Changing a minibinder against a bacterial GntR family regulator

The target is a bacterial transcriptional regulator of the GntR family.

Target sequence: MIDFNGTKPIYQEIVSFYEDLIDRGALKAGELMPSVREVAIEEKINPNTVEKAFTILVKEGYLKNIPKKGFFVLERSHPISKEKRLKTAVSALLSEGYKAEEIREALSELEERNDRDS

Starting binder sequence: EEEEEEEDTEEDARRAREALRRAERLMRAKGYSVRRARVLVRHMKRRGVSERRLARVLQRIVAVFQQ

Computed backbone of the complex, before any changes:
């Protein structure tokens, strides 16, 4: 969708909404999602946009598609994304005032300790 | 005791309506489409989800968007 007023595309809105619900336990593992058709009709948006959002949620590990049955919420223990988790953790450290060099030094020390223990 | 789980009551329905209104107000204030909460409500009702469980889900949606 076109971003005329600086708002995000509708498919990104849908992705963020369900990510937040699943991450916080509002939708539990094993739950059946509304169908693409149900979402498109009720929200009055193009079904292809809804399908794009659900496909992203599958690729990011939030949902699985079971043919002829629909999209289901995946078990929470499944990793969503190593890159996302890593960036979130590093961002938290930077926000606490740690400098990138300090983070690198800590990593080097941990790697040296692992080598000595092997 | 599974109070209110055997049969939906007017109190369960009232709690679900209150939770839906609260969720819609928060979503509208944050710039999200309120229809998205309605999709979930319709979907869960079609699956036979009790009004009590529906209220719990909507309350979790409220908690998500209060952050």
């Amino acid at each position: 969708m076109i971003d005329f007023n600086g708002t995000k595309p509708i498919y990104q809105e849908i992705v963020s909404f369900y990510e937040d619900l699943i991450d916080r336990g509002a939708l539990k593992a094993g739950e059946l999602m509304p169908s693409v058709r149900e979402v498109a009709i009720e929200e009055k948006i193009n079904p292809n946009t809804v399908e794009k959002a659900f496909t992203i949620l599958v690729k990011e590990g939030y949902l699985k598609n079971i043919p002829k049955k629909g999209f289901f919420v995946l078990e929470r223990s499944h990793p969503i994304s190593k890159e996302k988790r890593l960036k979130t953790a590093v961002s938290a450290l930077l926000s606490e005032g740690y400098k990138a060099e300090e983070i690198r030094e800590a990593l080097s020390e941990l790697e040296e300790r692992n080598d000595r223990d092997s | 005791e599974e109070e209110e789980e055997e049969e939906d009551t007017e109190e369960d329905a009232r709690r679900a309506r209150e939770a839906l209104r609260r969720a819609e107000r928060l979503m509208r204030a944050k710039g999200y489409s309120v229809r998205r909460a309605r999709v979930l409500v319709r979907h869960m009702k079609r699956r036979g989800v009790s009004e009590r469980r529906l209220a719990r889900v909507l309350q979790r949606i409220v908690a998500v968007f209060q952050q």

All structures and binding effects described here are inferred by computation, and none is measured.

1. Problem: What does Q67E, at the binder's C-terminus, do to predicted binding? Solution: It makes little difference. Gln67 only grazes the target's Arg24, while Glu67 forms a salt bridge with it. A charge pair at a chain end may be too mobile and exposed to add much. The starting design remains the baseline.

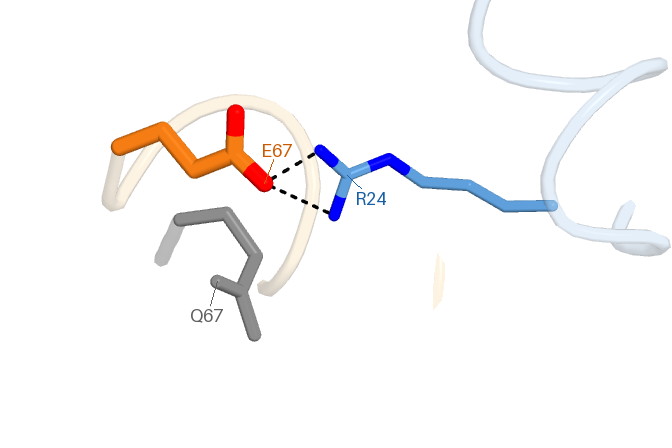
Q67E beside target Arg24, with the old side chain in gray, the new one in orange and target residues in blue. In every panel, a dashed line is a polar contact in that particular model; only those that persist from model to model count as bonds in the text.

2. Problem: How does R60P, in the binder's third helix, fare? Solution: It is predicted to diminish binding greatly and is dropped. Arg60 hydrogen-bonds to the backbone of target Gly25 and rests against Ala26, whereas the proline variant cannot be placed on the target with confidence. Proline cannot donate that bond and tends to break helices, and either could account for the result.

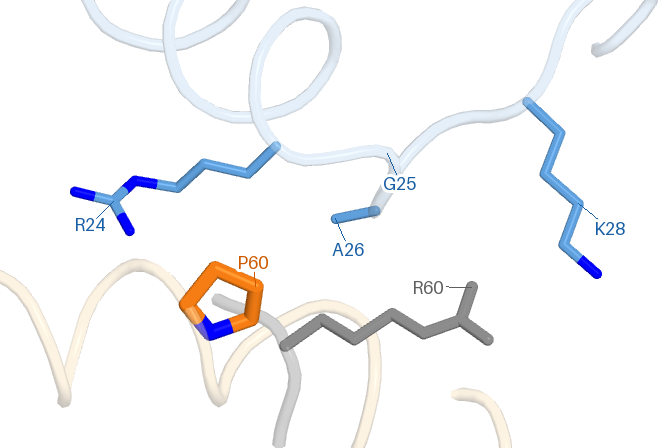
R60P with target Arg24, Gly25, Ala26 and Lys28.

3. Problem: V57F puts an aromatic ring in the binder's third helix. What follows? Solution: Predicted binding is much stronger, and this variant becomes the baseline. Val57 hardly reaches target Ala26, but Phe57 lies against target Leu27, probably covering a hydrophobic surface that valine is too short to use. Elsewhere, binder Tyr32 gains contact with target Phe17 and a hydrogen bond to Asp20, and binder Arg60 bonds to the backbone of target Ala26.

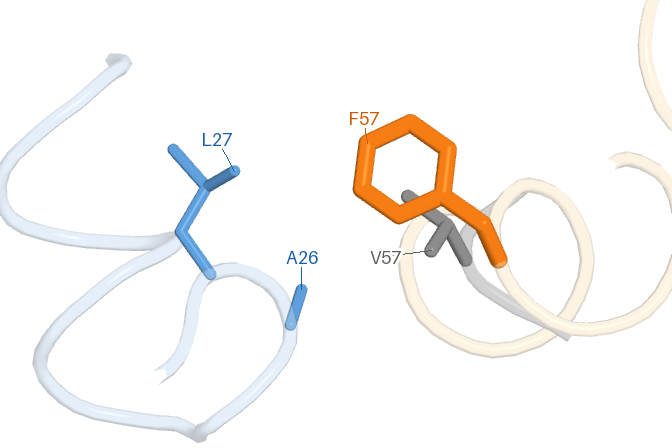
V57F with target Ala26 and Leu27.

4. Problem: Does E6G, in the binder's acidic N-terminal stretch, matter? Solution: The prediction is essentially level, so the baseline stands. Neither Glu6 nor Gly6 makes lasting contact with the target, which likely explains why the loss of charge and the added flexibility pass unnoticed.

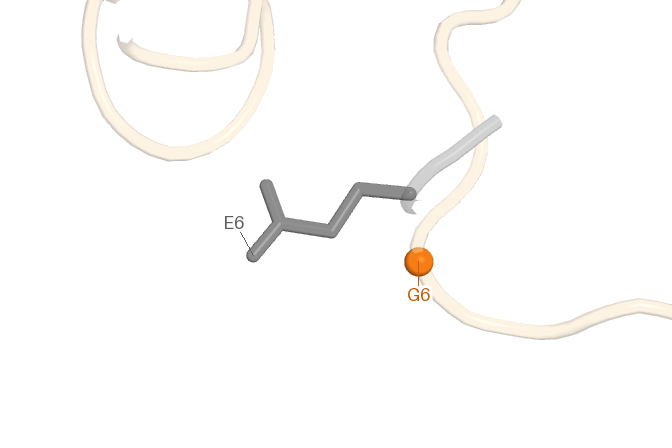
E6G, with the old binder laid onto the new pose and no target residue close enough to draw.

5. Problem: What happens when R42L removes a charge from the binder's second helix? Solution: The change is predicted to be harmless but no help, and it is not kept. Arg42 forms a salt bridge with target Glu42, and Leu42 simply leans against that residue. The bridge appears dispensable, perhaps because water competes for both charges.

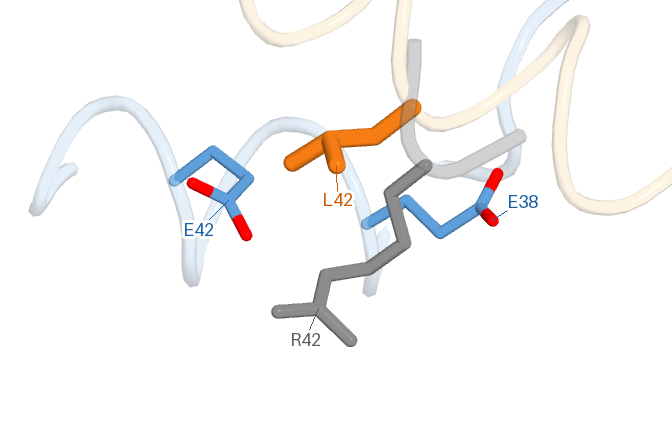
R42L with target Glu38 and Glu42.

6. Problem: How does R42K, at the same binder position, compare with the baseline? Solution: Expected affinity is about the same. Lysine preserves the salt bridge that arginine makes with target Glu42, so nothing seems to depend on arginine's broader charged tip. Arg42 stays.

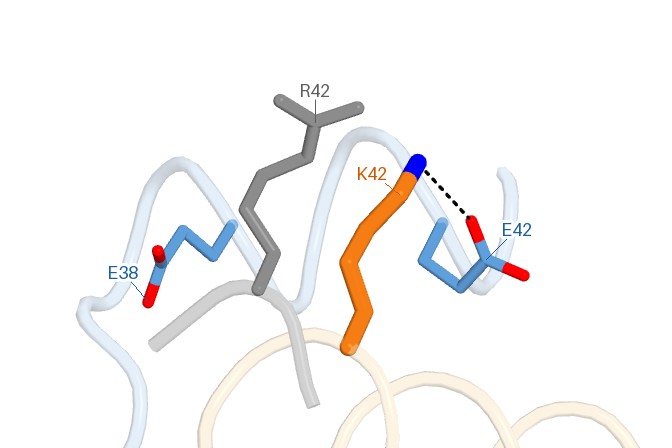
R42K with target Glu38 and Glu42.

7. Problem: What is the effect of H43L, in the binder's second helix? Solution: It comes out far behind in the prediction and is discarded. His43 hydrogen-bonds to the backbone of target Leu32 and nestles against Leu32, Met33 and Pro34. Leu43 cannot make that bond and sits instead against target Pro34, Glu38, Val39 and Glu42. Binder Val39 also loses its contacts with target Pro34 and Val39. New contacts from binder Tyr32 and Arg35 do not compensate, suggesting that histidine's fit to this target loop is important.

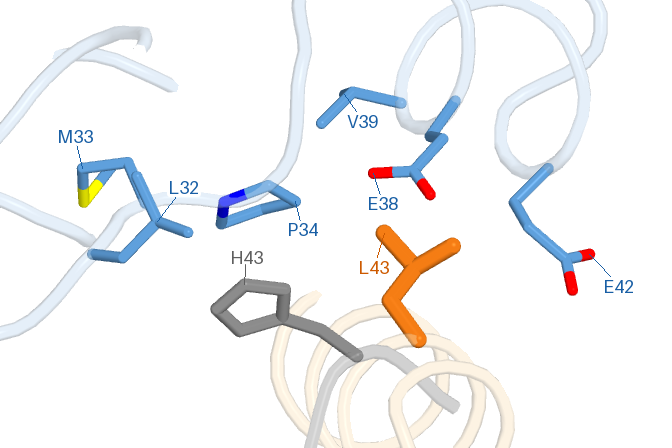
H43L with target Leu32, Met33, Pro34, Glu38, Val39 and Glu42.

8. Problem: R36P alters the early part of the binder's second helix. How does it do? Solution: It is expected to reduce affinity sharply, so Arg36 is retained. The arginine lies along target Ile14 and Phe17 and forms salt bridges with Glu13 and Glu43. Pro36 still touches Phe17 and Glu43 but loses the bridges and the Ile14 contact, and binder Tyr32 and Phe65 lose hydrophobic contacts too. The site seems suited to a long, positively charged side chain, though proline may also distort the helix.

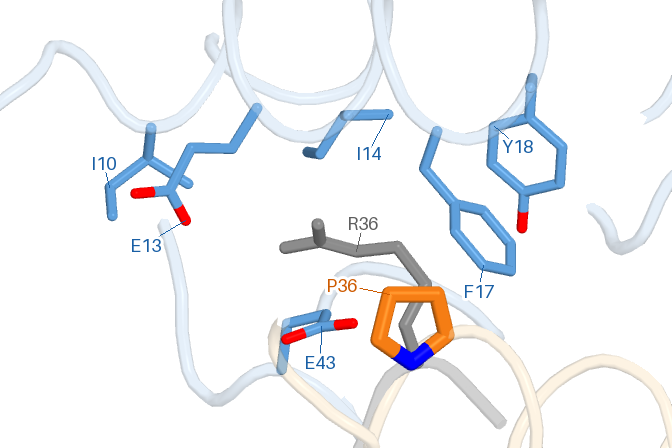
R36P with target Ile10, Glu13, Ile14, Phe17, Tyr18 and Glu43.

9. Problem: What does H43S, which gives binder position 43 a small polar side chain, do? Solution: Predicted binding is weaker, and the baseline holds. Ser43 touches target Pro34 and hydrogen-bonds to Glu38, but gives up histidine's contacts with Leu32 and Met33, including the backbone bond. Leucine loses these as well, so the likely requirement is a side chain that both fills this spot and bonds to the loop.

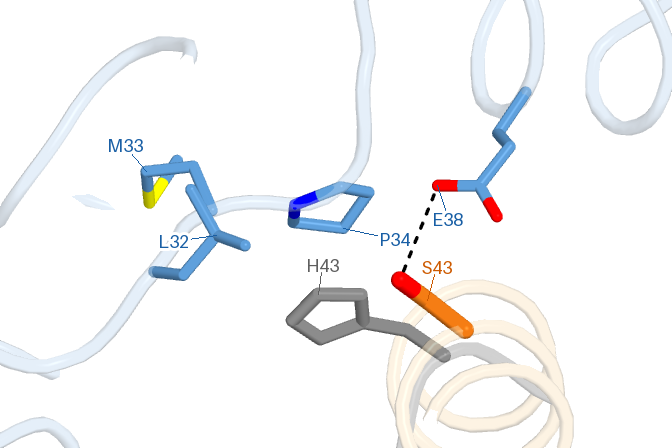
H43S with target Leu32, Met33, Pro34 and Glu38.

10. Problem: I61V trims one carbon from a side chain in the binder's third helix. With what result? Solution: The prediction hardly moves, and Ile61 stays. Both residues rest on target Leu21, so the smaller branched hydrophobic side chain is apparently enough to maintain this contact.

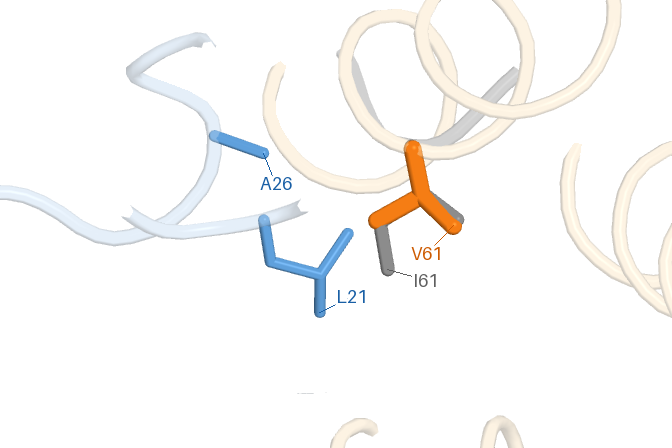
I61V with target Leu21 and Ala26.

11. Problem: How does R47Q, late in the binder's second helix, fare? Solution: It is predicted to be neutral and is not adopted. Arg47 and Gln47 each just brush target Leu32, and binder Arg46 picks up a contact with target Glu38. The positive charge at position 47 seems unnecessary when another flexible polar residue takes its place.

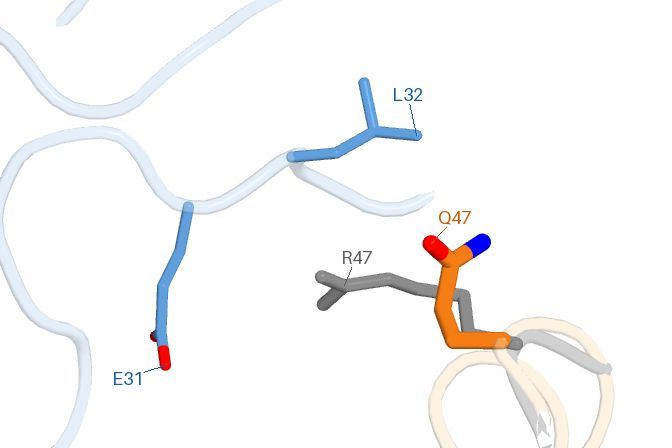
R47Q with target Glu31 and Leu32.

12. Problem: Y32W enlarges a ring in the loop between the binder's first two helices. What is the outcome? Solution: The change is predicted to be harmful and is set aside. Tyr32 contacts target Glu13 and Phe17 and hydrogen-bonds to Asp20. Trp32 keeps the ring contacts and adds Ser16, but loses the bond, while binder Val64 slips away from target Asp20 and Leu21. Despite some new contacts elsewhere, the extra bulk seems a poor trade for tyrosine's hydroxyl.

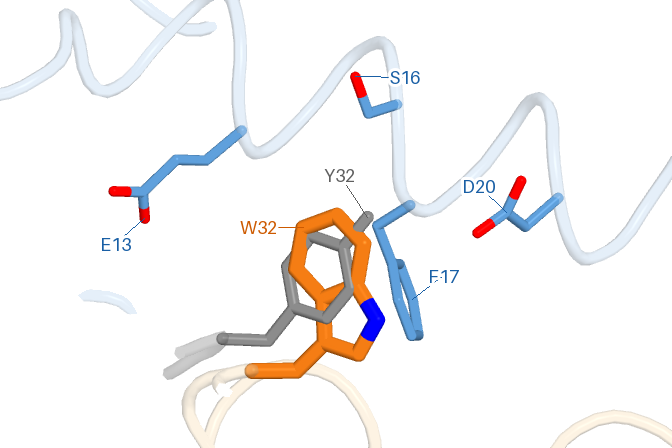
Y32W with target Glu13, Ser16, Phe17 and Asp20.

13. Problem: What happens with R47F, an aromatic residue at binder position 47? Solution: Predicted binding is much weaker, so the baseline is unchanged. Arg47 only skims target Leu32, and Phe47 has no steady partner. Binder Arg36 loses touch with target Ile14, and binder Val39 with target Glu43, but the contacts do not explain so large a drop. Since glutamine is tolerated, the ring is a likelier cause than the missing charge.

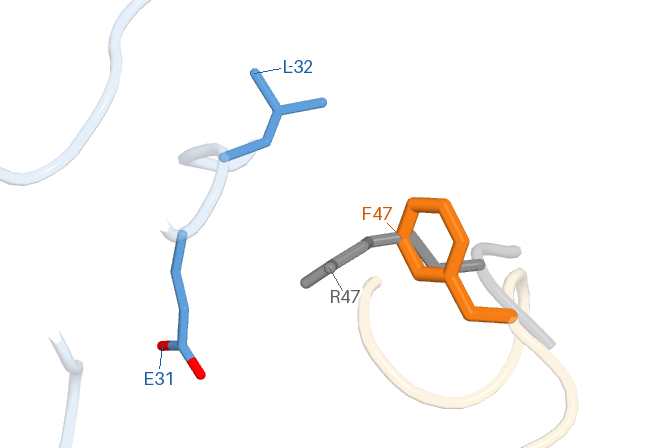
R47F with target Glu31 and Leu32.

14. Problem: Does R38L, in the binder's second helix, alter the prediction? Solution: It is predicted to diminish binding and is not carried forward. Neither Arg38 nor Leu38 is in steady contact with the target, so the cause is unclear. The effect may be indirect, as binder Val64 parts from target Asp20 and binder Phe65 from target Phe17, although binder Arg60 gains a salt bridge with target Glu31.

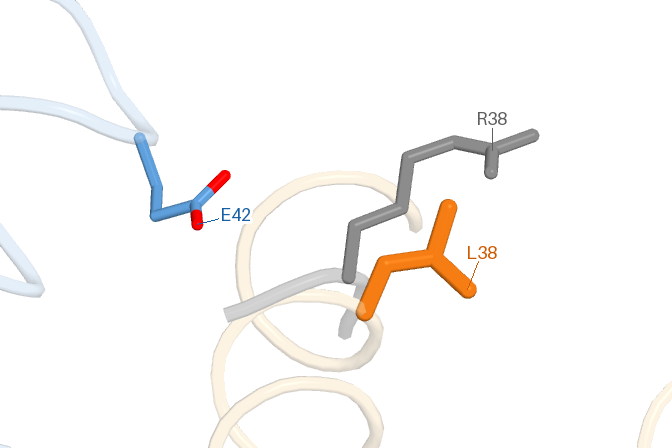
R38L with target Glu42.

15. Problem: How does R42Q, a neutral polar residue at binder position 42, compare? Solution: It comes out about even in the prediction, and the baseline stays. Gln42 trades the salt bridge with target Glu42 for a glancing contact. With leucine and lysine also tolerated, this position appears to ask little of its side chain.

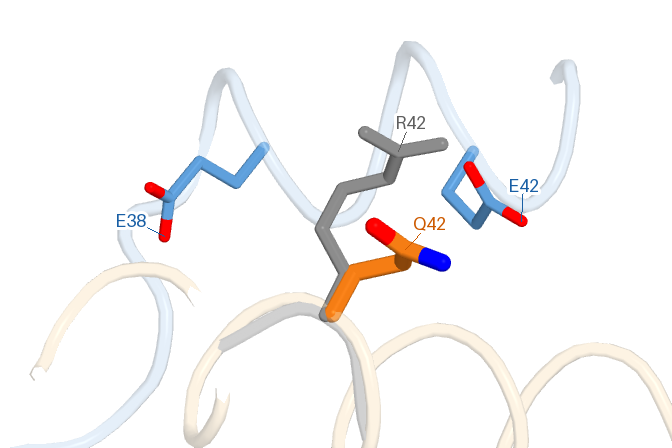
R42Q with target Glu38 and Glu42.

16. Problem: What does S33L, in the loop before the binder's second helix, do? Solution: It is expected to reduce affinity greatly and is dropped. Ser33 makes only faint contact with target Glu13, and the leucine variant yields no reliable binding arrangement, so contacts offer no explanation. Serine often caps the start of a helix, and leucine might remove such a cap or crowd the interface.

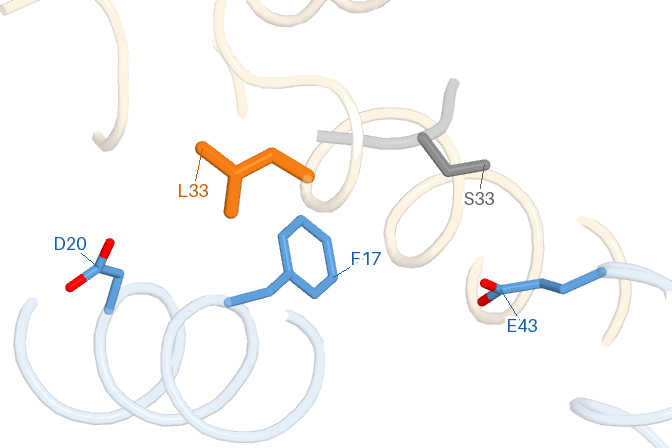
S33L, with the variant laid onto the earlier design's pose, beside target Phe17, Asp20 and Glu43.

17. Problem: M44K adds a charge to the binder's second helix. How does it fare? Solution: It is predicted to boost binding and joins V57F in the baseline. Met44 scarcely meets target Leu27 and Glu31, whereas Lys44 forms a salt bridge with Glu31. Binder Tyr32 also gains contact with target Ser16. The benefit plausibly comes from giving an acidic residue a complementary partner while sacrificing little hydrophobic contact.

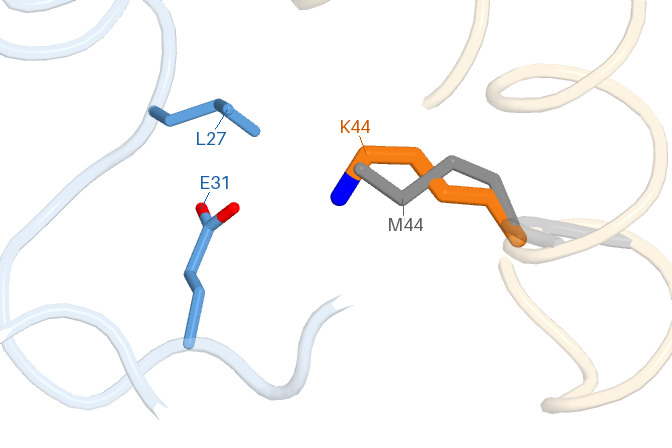
M44K with target Leu27 and Glu31.

18. Problem: What is the effect of R46K, in the binder's second helix? Solution: Predicted binding holds steady against the new baseline, and Arg46 is kept. Both side chains form a salt bridge with target Glu38, so either positive residue appears to serve.

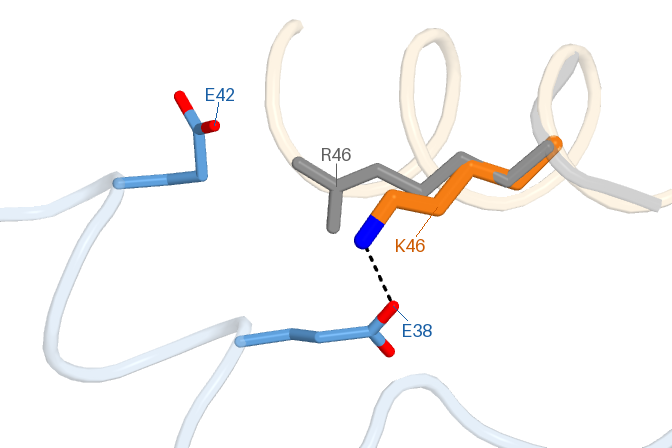
R46K with target Glu38 and Glu42.

19. Problem: V64I adds one carbon to a side chain in the binder's third helix. What follows? Solution: The variant comes out behind in the prediction, so Val64 stays. Valine fits against target Asp20, Leu21 and Arg24, and its backbone hydrogen-bonds to Arg24. Ile64 keeps all but the Asp20 contact. Binder Tyr32 also loses target Ser16 and its bond to Asp20, and binder Arg36 its salt bridge with target Glu13. The added bulk may nudge the binder out of its seat.

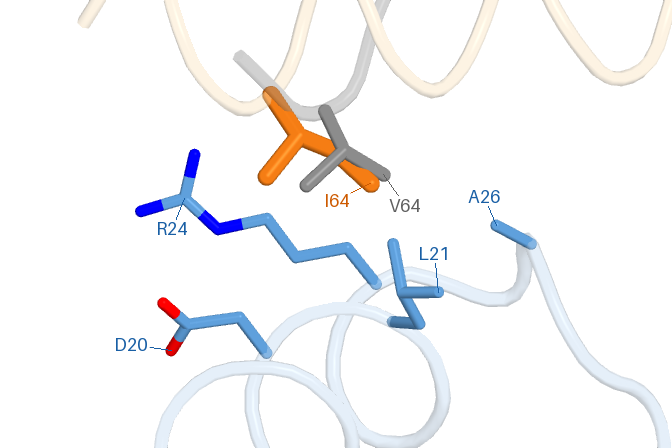
V64I with target Asp20, Leu21, Arg24 and Ala26.

The best design overall carries V57F and M44K. It comes out far ahead of the start in the prediction, and its interface is modelled with confidence.

Final binder sequence: EEEEEEEDTEEDARRAREALRRAERLMRAKGYSVRRARVLVRHKKRRGVSERRLARFLQRIVAVFQQ

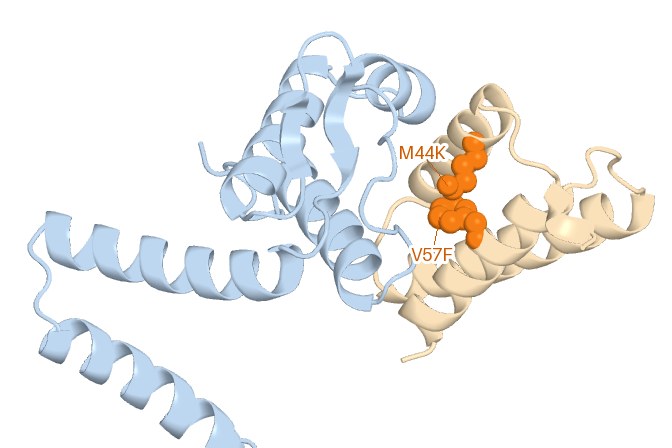
The whole final complex, with the target in pale blue, the binder in pale orange and the side chains that differ from the start as orange spheres.

The predictions favor a binder that covers the target's hydrophobic surface with side chains of well-matched size. Binder Phe57 reaches target Leu27, isoleucine or valine at 61 meets Leu21, and position 64 prefers valine to isoleucine. Binder Met27, Leu40 and Phe65 surround target Phe17, and binder Val39 rests on target Pro34, although no trial changes them.

Around this surface, the predictions favor specific polar partners. Binder Tyr32 bonds to target Asp20, His43 to the backbone of target Leu32, and Arg60 to the backbone of target Ala26. Long positive side chains suit the target's glutamates, with binder Arg36 facing Glu13 and Glu43, Lys44 facing Glu31, and arginine or lysine at 46 facing Glu38. Not every salt bridge pays, since those from binder positions 42 and 67 make little predicted difference.

The predictions disfavor proline at binder positions 36 and 60, leucine or serine at 43, and extra bulk at 32 and 64. They also warn against leucine at 33 or 38 and phenylalanine at 47, where the original residues have little contact with the target but large hydrophobic replacements still lower predicted binding.